Researcher: The target is a DUF86 domain-containing protein from Candidatus Moranbacteria.

Target sequence: MRKMEKNDDLYIGHILEAIGKIEGYLGQTSRDDFFRNNLLIDGVARELGIIGEATNCLSQSFKEEHTKIPYRPMIAMRNYLIHEYFGVDDEVVWKTCKEDLPKLKVTLSIFRSEG

Starting nanobody, numbered sequentially along the chain: DVQLVESGGGLVQPGGSLRLSCAYSGSIYLIDSMDWYRQAPGKERELVAGIRIGGTDYADSTNYADSVKGRFTISRDSAKNTVYLQMNSLKPEDTAVYYCNAVTIRFMSSSNYWGQGTQVTVSS

Predicted complex (target, then binder):
């Protein structure tokens, strides 16, 4: 790769794809049903981990140029899920997915579109 | 939810010292800052000292109200999930209920949590 922007586009694409998978997993699920479905929680957690990993791979120049992306908490989610897997609070996972990911998707779409 | 429990308050003579503790527990994903506030009778709650937690990539930073600079020190022990306020050279005007505050963050949101407070009384 000659340009860091090409690799950054790849990682943004991975983040958006993972958000899309989470939306598909949860599209019909109530909060209470989510809390009772360990397989679904684990699937969502895996995709949140991918988001954190892809975020960590973004170039420093990209991160300096696009300061509205919440890199720190996105990366921290991966570490939280790895280190706290027996103590992961499903409410944090649920709220991240239902409240935060829609806003993040909009933020990331602005950076990838020409307008 | 996040729970904050203050301890270490009490009665002390002018010139004395106290060490306040704030233990945090519960559903903690990412803490952005921990602060100490105080409220004297008839006054508004005011910031005393704060620590912004930098995580693995950045150093923590601290700030103090002018009235306590050089006398109070904020610190944390991440292994014990505790923030401390070392208060030296205490004066009667330091008498107040001291509150611990934590700011937590998720991707696109933040939340504030408050402890119950601990009384500090500086009197001869």
């Amino acid at each position: 790769m000659r340009k860091m922007e090409k690799n950054d586009d790849l990682y943004i694409g991975h983040i958006l794809e993972a958000i899309g998978k989470i939306e598909g997993y949860l599209g019909q699920t109530s909060r209470d049903d989510f809390f009772r479905n360990n397989l679904l929680i684990d699937g969502v957690a895996r995709e949140l981990g991918i988001i954190g990993e892809a975020t960590n791979c973004l170039s420093q120049s990209f991160k300096e140029e696009h300061t509205k992306i919440p890199y720190r908490p996105m990366i921290a989610m991966r570490n939280y899920l790895i280190h706290e897997y027996f103590g992961v609070d499903d409410e944090v996972v649920w709220k991240t997915c239902k409240e935060d990911l829609p806003k993040l998707k909009v933020t990331l779409s602005i950076f990838r579109s020409e307008g | 939810d996040v729970q904050l429990v203050e301890s270490g308050g009490g009665l002390v003579q002018p010139g004395g010292s106290l060490r306040l503790s704030c233990a945090y527990s519960g559903s903690i994903y990412l803490i952005d800052s921990m602060d100490w506030y105080r409220q004297a009778p008839g006054k508004e709650r005011e910031l005393v000292a704060g620590i912004r937690i930098g995580g693995t990539d950045y150093a923590d930073s601290t700030n103090y109200a002018d009235s306590v600079k050089g006398r109070f020190t904020i610190s944390r022990d991440s292994a014990k999930n505790t923030v401390y306020l070392q208060m030296n050279s205490l004066k009667p005007e330091d008498t107040a209920v001291y509150y611990c505050n934590a700011v937590t963050i998720r991707f696109m949101s933040s939340s504030n949590y408050w402890g119950q407070g601990t009384q500090v009384t500086v009197s001869s």

Modeller: All structures and outcomes here are computed, so experiments might show different effects on binding.

Researcher: The first variant is Ile28Thr/Tyr29Val/Leu30Arg, in the binder's CDR1. Ile28 grazes the target's Tyr80, and Leu30 rests on Arg72, Pro73 and Ala76. Tyr29 lies against Pro73, Ala76, Met77, Tyr80 and Val92, hydrogen-bonding to the backbone of Pro73 and Met77. What happens?

Modeller: It is predicted to impair binding severely, and no reliable pose emerges. Losing the ring and placing a positive charge near the target's Arg72 could both hurt, but the swaps can't be judged separately.

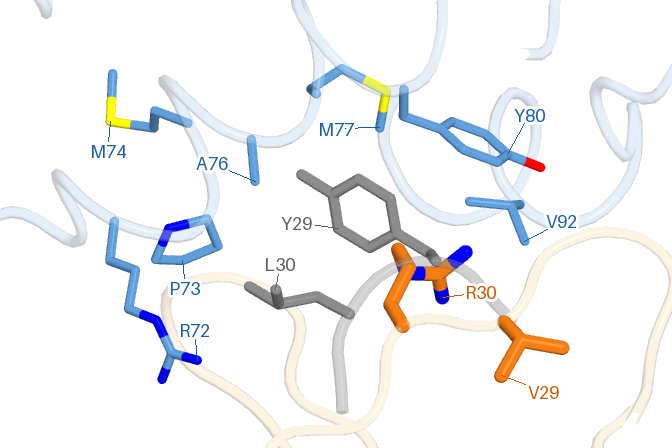
Tyr29Val and Leu30Arg, laid onto the earlier pose near the target's Arg72, Pro73 and Met77, with old side chains gray, new ones orange and target residues blue. These views use one predicted model apiece and draw its polar contacts as dashes; the description keeps to bonds found in a majority of the models.

Researcher: What about Arg106Glu, in CDR3? The arginine lies against the target's Lys95 and Asp100 and forms salt bridges with Glu99 and Asp100.

Modeller: That comes out far behind in the prediction, with no dependable placement. The swap puts an acid beside the target's acids, so repulsion is a likely cause.

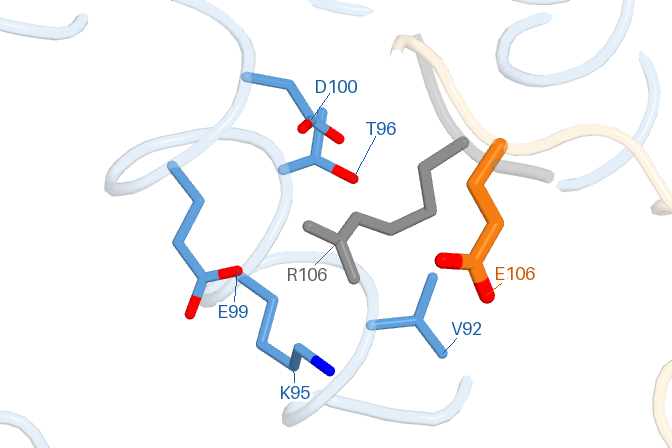
Arg106Glu beside the target's Lys95, Glu99 and Asp100.

Researcher: And Phe107Val? This CDR3 ring sits among the target's Pro73, Met74, Met77, Thr96, Asp100, Leu101 and Leu104.

Modeller: The swap is predicted to destabilize the complex. Valine touches only Asp100, also making a backbone hydrogen bond to it, and the binder's CDR1 loses some packing on Pro73 and Ala76. Valine is probably too short to fill this largely hydrophobic pocket.

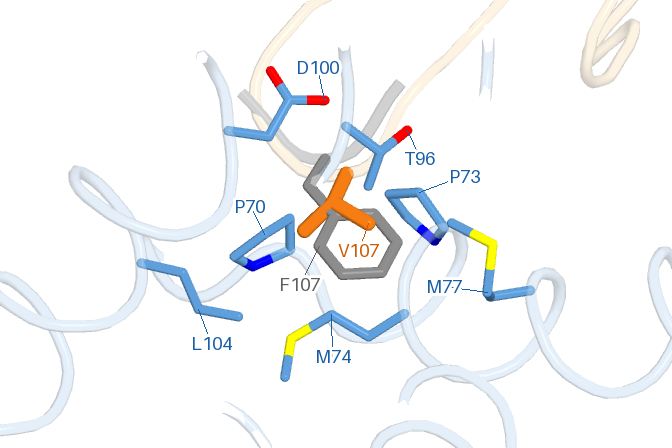
Phe107Val with the target's Met74, Met77, Asp100 and Leu104.

Researcher: Next door is Met108Tyr. Methionine contacts the target's Pro70, Asp100 and Lys103, and its backbone hydrogen-bonds to Asp100.

Modeller: This variant comes out ahead in the prediction and replaces the start as the incumbent. Tyrosine keeps that packing and adds Leu104, though the backbone bond goes. A broad ring probably covers this patch better. Elsewhere, the binder's Tyr29 trades Pro73 for His83, Leu30 reaches Tyr80, Ser27 loses its hydrogen bond to Asp89, and Arg52 nears the like-charged Arg72.

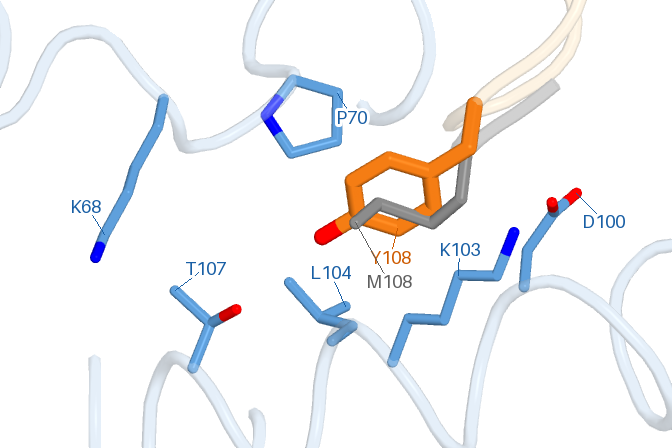
Met108Tyr with the target's Pro70, Asp100, Lys103 and Leu104.

Researcher: How does Ile105Phe fare? The isoleucine, also in CDR3, rests on the target's Pro73.

Modeller: It is predicted to impair binding relative to the incumbent. Phenylalanine touches Arg72 and Ala76 as well as Pro73, so the contacts don't explain the loss. A rigid ring may fit awkwardly here.

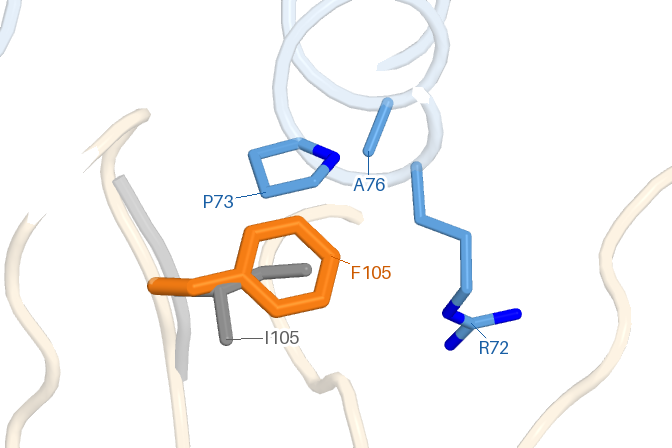
Ile105Phe near the target's Arg72, Pro73 and Ala76.

Researcher: What does Tyr108Ile do? The tyrosine covers the target's Pro70, Asp100, Lys103 and Leu104.

Modeller: A large destabilization is predicted, and the binder finds no convincing pose. Hydrophobicity alone seems insufficient. Isoleucine is short and branches near the backbone, so it probably lacks the reach of tyrosine or methionine.

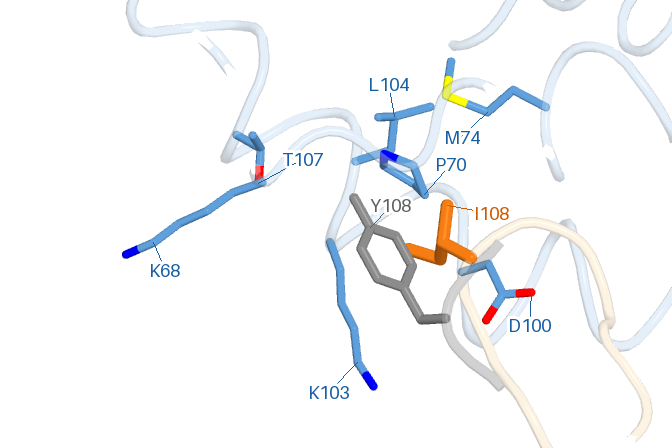
Tyr108Ile with the target's Pro70, Lys103 and Leu104.

Researcher: Back in CDR1, Asp32Lys changes a residue that forms a salt bridge with the target's Arg72.

Modeller: The prediction puts it behind the incumbent. Lysine makes no lasting target contact, the binder's Arg52 stops packing on Arg72, and its Asp1 comes near the target's like-charged Asp89. Replacing attraction to Arg72 with repulsion plausibly accounts for the setback.

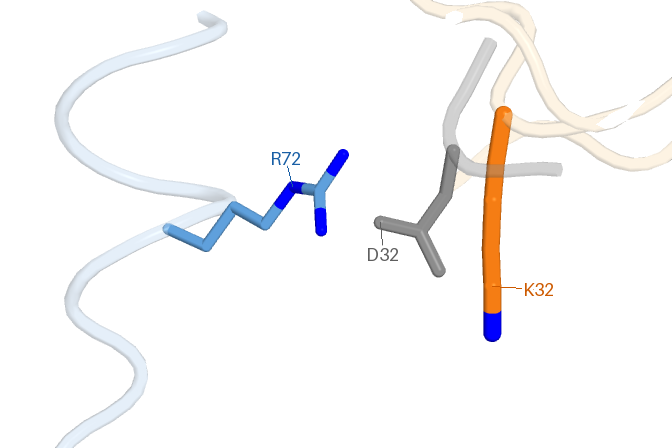
Asp32Lys beside the target's Arg72.

Researcher: And Ile105Lys, again replacing the isoleucine on the target's Pro73?

Modeller: That is predicted to improve binding, and the new incumbent carries it along with Tyr108. Lysine still rests on Pro73, while the binder's Tyr108 gains a backbone hydrogen bond to Asp100. No new salt bridge appears. Perhaps a flexible chain lets CDR3 settle better than isoleucine or phenylalanine does.

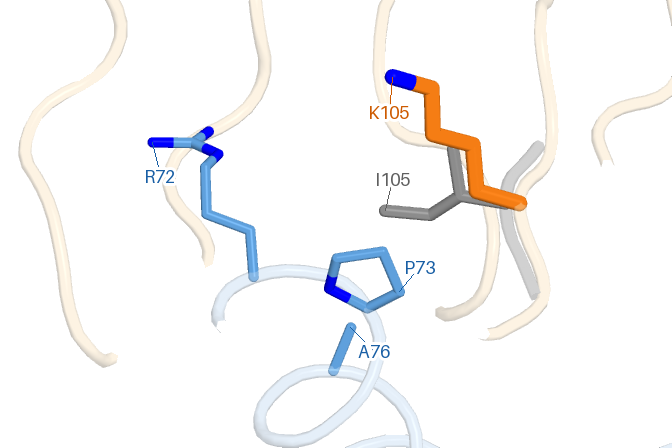
Ile105Lys near the target's Arg72, Pro73 and Ala76.

Researcher: Consider Leu30Phe/Ile53Arg/Tyr108Asn. Leu30 now touches the target's Tyr80 and Val92, and the backbone of Ile53, in CDR2, hydrogen-bonds to Arg72. Tyr108 has its packing from Pro70 to Leu104 and its bond to Asp100.

Modeller: Together they are predicted to destabilize the complex greatly, leaving no trustworthy pose. Asparagine gives up the ring's broad surface, and the new arginine may repel the target's Arg72, but neither can be singled out.

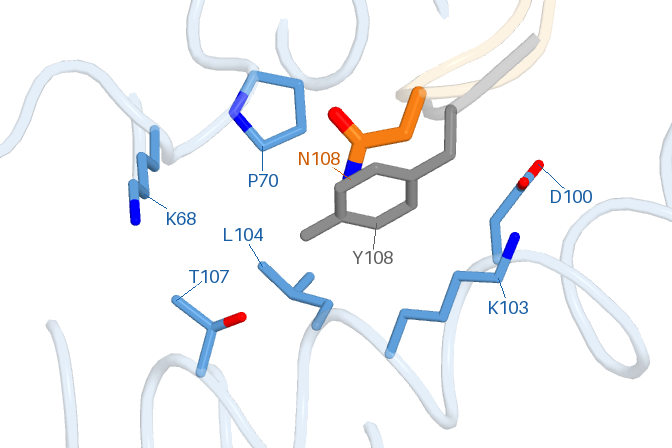
Tyr108Asn with the target's Pro70, Asp100, Lys103 and Leu104.

Researcher: What about Phe107Ile? The phenylalanine still occupies its pocket, between the target's Met74, Met77, Leu101 and Leu104, and now also touches Pro70.

Modeller: It comes out far behind in the prediction. Isoleucine keeps Pro70, Met74, Thr96 and Asp100 and makes a backbone hydrogen bond to Asp100, but misses Pro73, Met77 and both leucines. The binder's Leu30 also leaves Val92. As with valine, a smaller branched side chain apparently leaves the pocket underfilled.

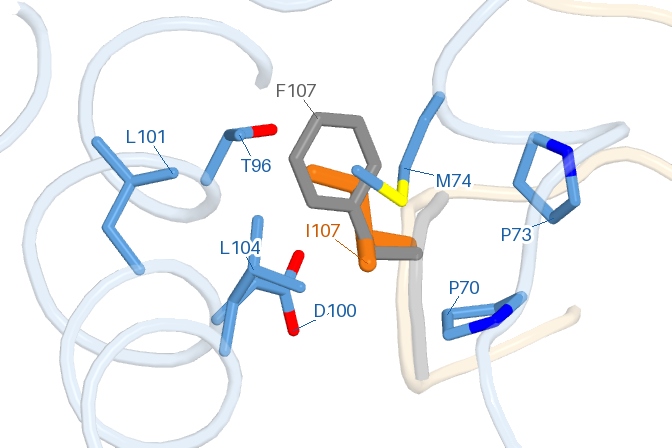
Phe107Ile with the target's Met74, Thr96, Leu101 and Leu104.

Researcher: Then there is Ser27His/Arg106Val/Phe107Tyr. Ser27, in CDR1, only brushes the target's Tyr80 and Asp89. Arg106 contacts Val92, Lys95 and Asp100, hydrogen-bonds to Lys95's backbone, and has its salt bridges with Glu99 and Asp100. Phe107 fills the pocket.

Modeller: The combination is predicted to stabilize the complex and becomes the incumbent. His27 skims Tyr80, Gly87 and Asp89, and Val106 touches only Val92. Tyr107 keeps Met74, Met77, Thr96, Asp100, Leu101 and Leu104 but leaves Pro70 and Pro73. The binder's Leu30 loses Val92, and Ile53 loses its bond to Arg72.

These contacts don't explain the gain, and no single swap can take credit. The salt bridges do look dispensable in this combination, which suggests that Glu106 suffered from its negative charge beyond simply losing them.

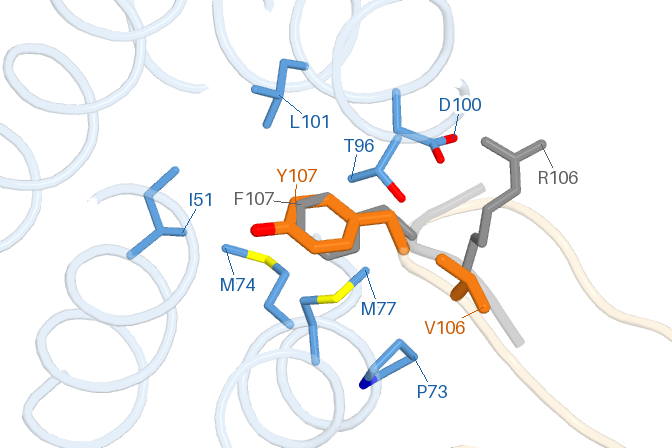
Phe107Tyr and Arg106Val with the target's Met74, Met77, Thr96 and Asp100.

Researcher: What does Ile53Arg do alone? The isoleucine now makes only glancing contact with the target's Arg72.

Modeller: The predicted impairment is large, with no credible pose. Even a lightly engaged position can matter, probably because this swap brings more positive charge toward the target's Arg72, where the binder's Arg52 already sits.

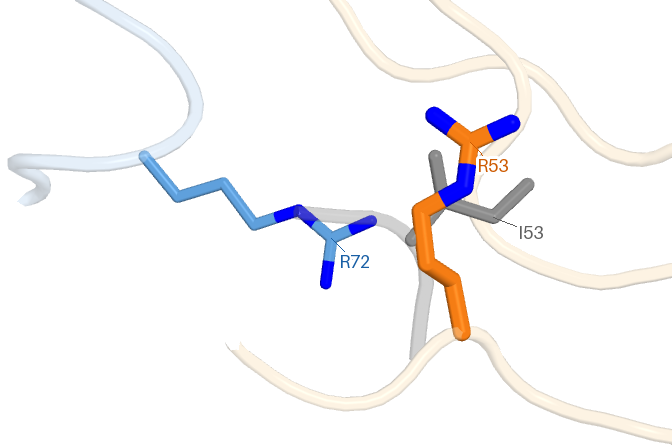
Ile53Arg beside the target's Arg72.

Researcher: And Tyr107Lys? The tyrosine is lodged among the target's Met74, Met77, Thr96, Asp100, Leu101 and Leu104.

Modeller: This falls far behind in the prediction, and its placement is uncertain. Although Asp100 is nearby, a slender, charged side chain is probably a poor substitute for a ring among methionines and leucines.

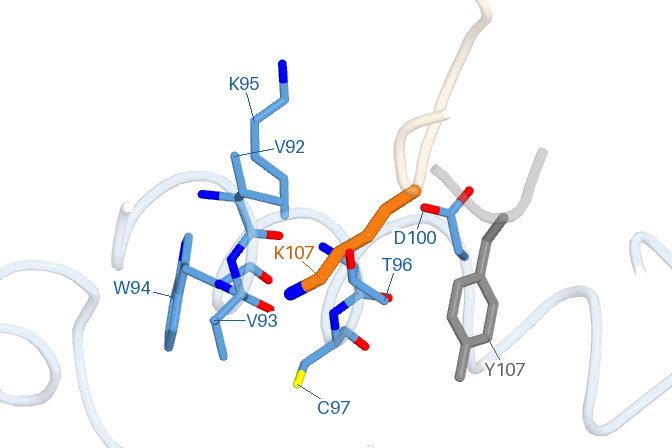
Tyr107Lys, laid onto the earlier pose near the target's Val92, Thr96 and Asp100.

Researcher: Take Tyr29Arg/Asp32Glu/Thr56Ser. Tyr29 now lies against the target's Asn79, Tyr80, His83 and Glu84. Asp32 no longer has a stable partner, and Thr56, in CDR2, hydrogen-bonds to Asn79.

Modeller: The set is predicted to impair binding. Arg29 keeps only Tyr80 and His83, Glu32 grazes Pro73, and Ser56 brushes Asn79 without the bond. The binder's His27 gains packing on Asp89, and Tyr107 on Ile51. The losses around Asn79 may outweigh those gains, though the swaps' shares are unknown.

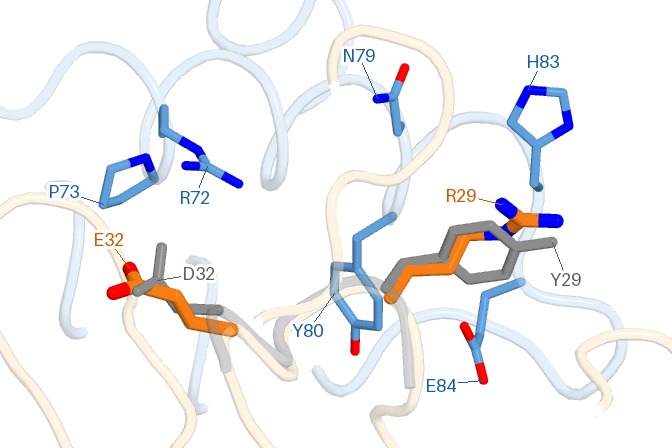
Tyr29Arg and Asp32Glu with the target's Pro73, Asn79, Tyr80 and His83.

Researcher: What about Tyr29Ala by itself, removing the ring from the target's Asn79, Tyr80, His83 and Glu84?

Modeller: It also comes out behind in the prediction. Alanine retains Tyr80 and Glu84 but loses Asn79 and His83, while the binder's His27 settles on Asp89. The ring probably helps by spanning this patch.

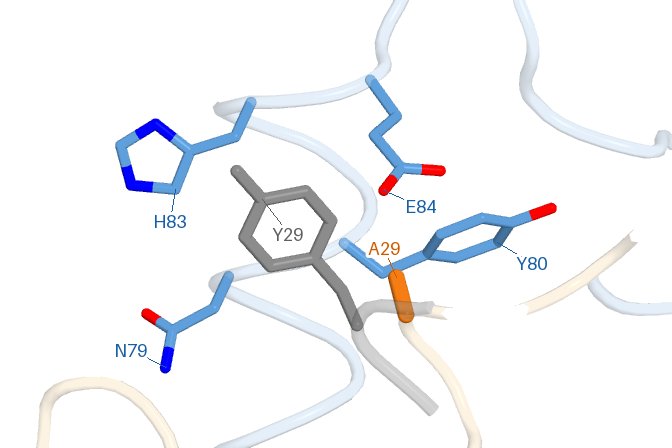
Tyr29Ala with the target's Asn79, Tyr80, His83 and Glu84.

Researcher: How about Lys105Arg, where lysine rests on the target's Pro73?

Modeller: Predicted binding is essentially unchanged, so lysine stays. Arginine touches the same proline, and the binder's His27 packs against Asp89. Either long, flexible, positive side chain seems to suit the position.

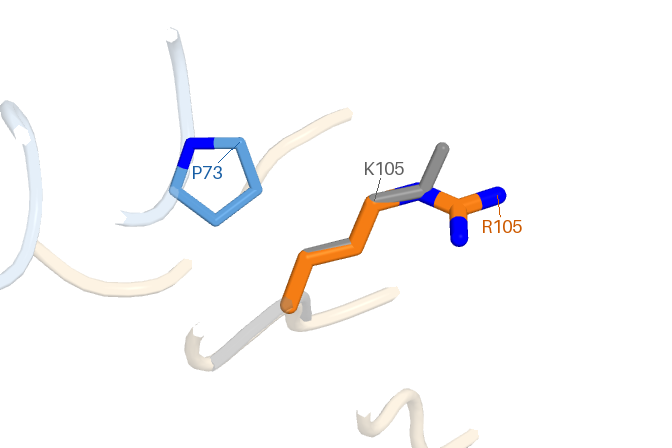
Lys105Arg beside the target's Pro73.

Researcher: And His27Ile? The histidine only skims the target's Tyr80, Gly87 and Asp89.

Modeller: The prediction is about level, and the incumbent keeps histidine. Isoleucine packs against Tyr80 without evident benefit, suggesting a tolerant position at the rim of the interface.

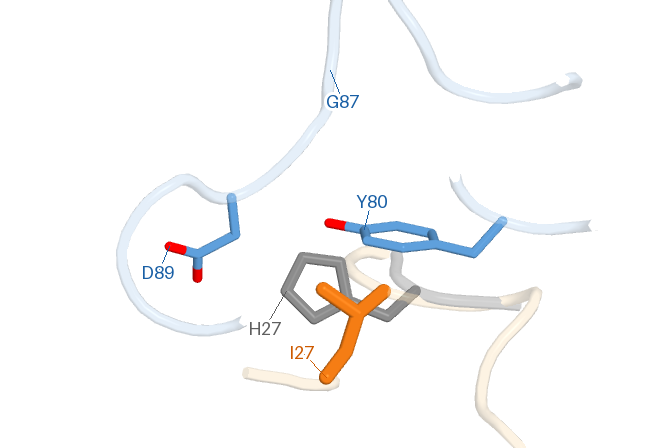
His27Ile near the target's Tyr80, Gly87 and Asp89.

Researcher: In CDR2, Asp57Glu lengthens a residue that hydrogen-bonds to the target's Asn56 and touches Ile75.

Modeller: No real change in binding is predicted, so aspartate remains. Glutamate contacts both residues but loses the hydrogen bond. Either that bond contributes little or the added packing offsets it.

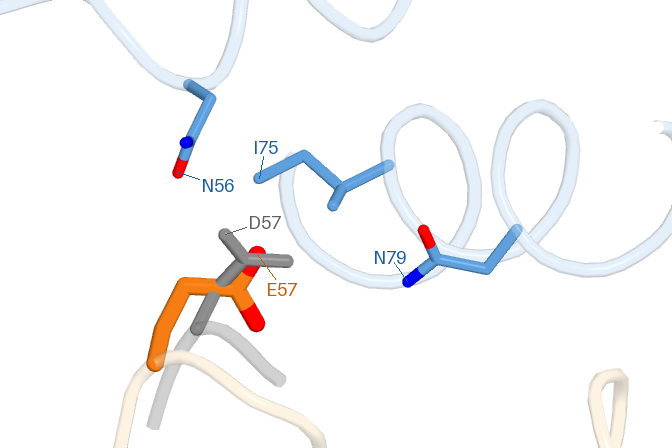
Asp57Glu with the target's Asn56, Ile75 and Asn79.

Researcher: What about Arg52Glu/Thr56Ser/Val106Arg? Arg52, in CDR2, lies against the target's Arg72 despite their like charges. Thr56 hydrogen-bonds to Asn79, and Val106 touches Val92.

Modeller: This variant is predicted to destabilize the complex. Yet Glu52 forms a salt bridge with Arg72, as does the binder's Asp32, and Arg106 bridges to Glu99 and Asp100 while touching Lys95 and Thr96. The binder's Ile53 regains its backbone bond, and His27 packs on Asp89. Against that, Ser56 loses the bond to Asn79, and the binder's Tyr58 leaves Arg72.

The contacts don't clearly explain the result. Exposed salt bridges may gain little, since water competes for the charges. Thr56Ser appears in both variants that lose the Asn79 bond, but never alone.

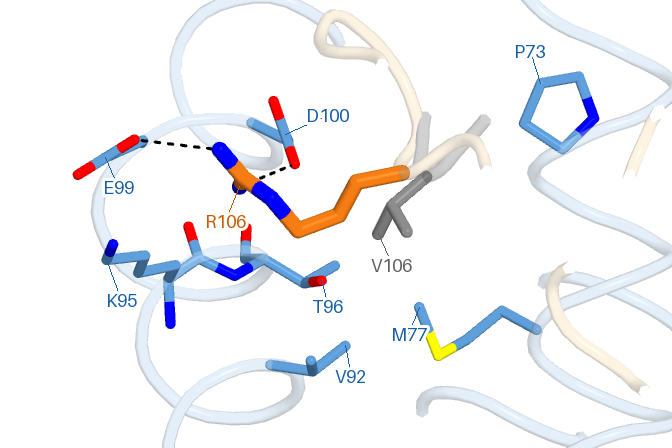
Val106Arg with the target's Lys95, Thr96, Glu99 and Asp100.

Researcher: Which design is best overall?

Modeller: The incumbent, carrying Ser27His/Ile105Lys/Arg106Val/Phe107Tyr/Met108Tyr. It comes out far ahead of the start in the prediction, with moderate confidence in its interface.

Final sequence: DVQLVESGGGLVQPGGSLRLSCAYSGHIYLIDSMDWYRQAPGKERELVAGIRIGGTDYADSTNYADSVKGRFTISRDSAKNTVYLQMNSLKPEDTAVYYCNAVTKVYYSSSNYWGQGTQVTVSS

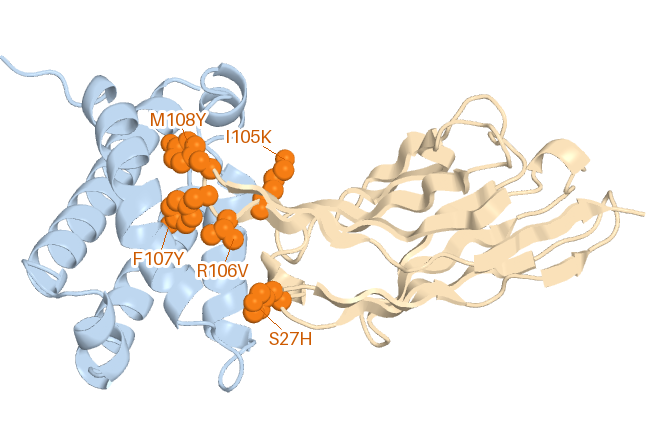
The whole final complex, with the target pale blue, the binder pale orange and side chains that differ from the start as orange spheres.

Researcher: So what does this target want from a binder?

Modeller: The predictions chiefly favor adjacent aromatic residues in CDR3. Binder position 107 needs phenylalanine or tyrosine in the pocket formed by the target's Met74, Met77, Leu101 and Leu104. Position 108 does best with tyrosine across Pro70, Asp100, Lys103 and Leu104. Lysine or arginine suits 105, against Pro73, and valine is acceptable at 106 alongside His27 and Tyr107.

Outside CDR3, they favor keeping the binder's Tyr29 against the target's Tyr80 and His83 and, less certainly, Thr56 bonded to Asn79. Position 27 takes histidine or isoleucine, and 57 takes either acid.

They disfavor short branched side chains at binder positions 107 and 108, lysine at 107, phenylalanine at 105, glutamate at 106, and new positive charge at 32 or 53, near the target's Arg72. Overall, well-placed rings are favored more consistently than extra salt bridges.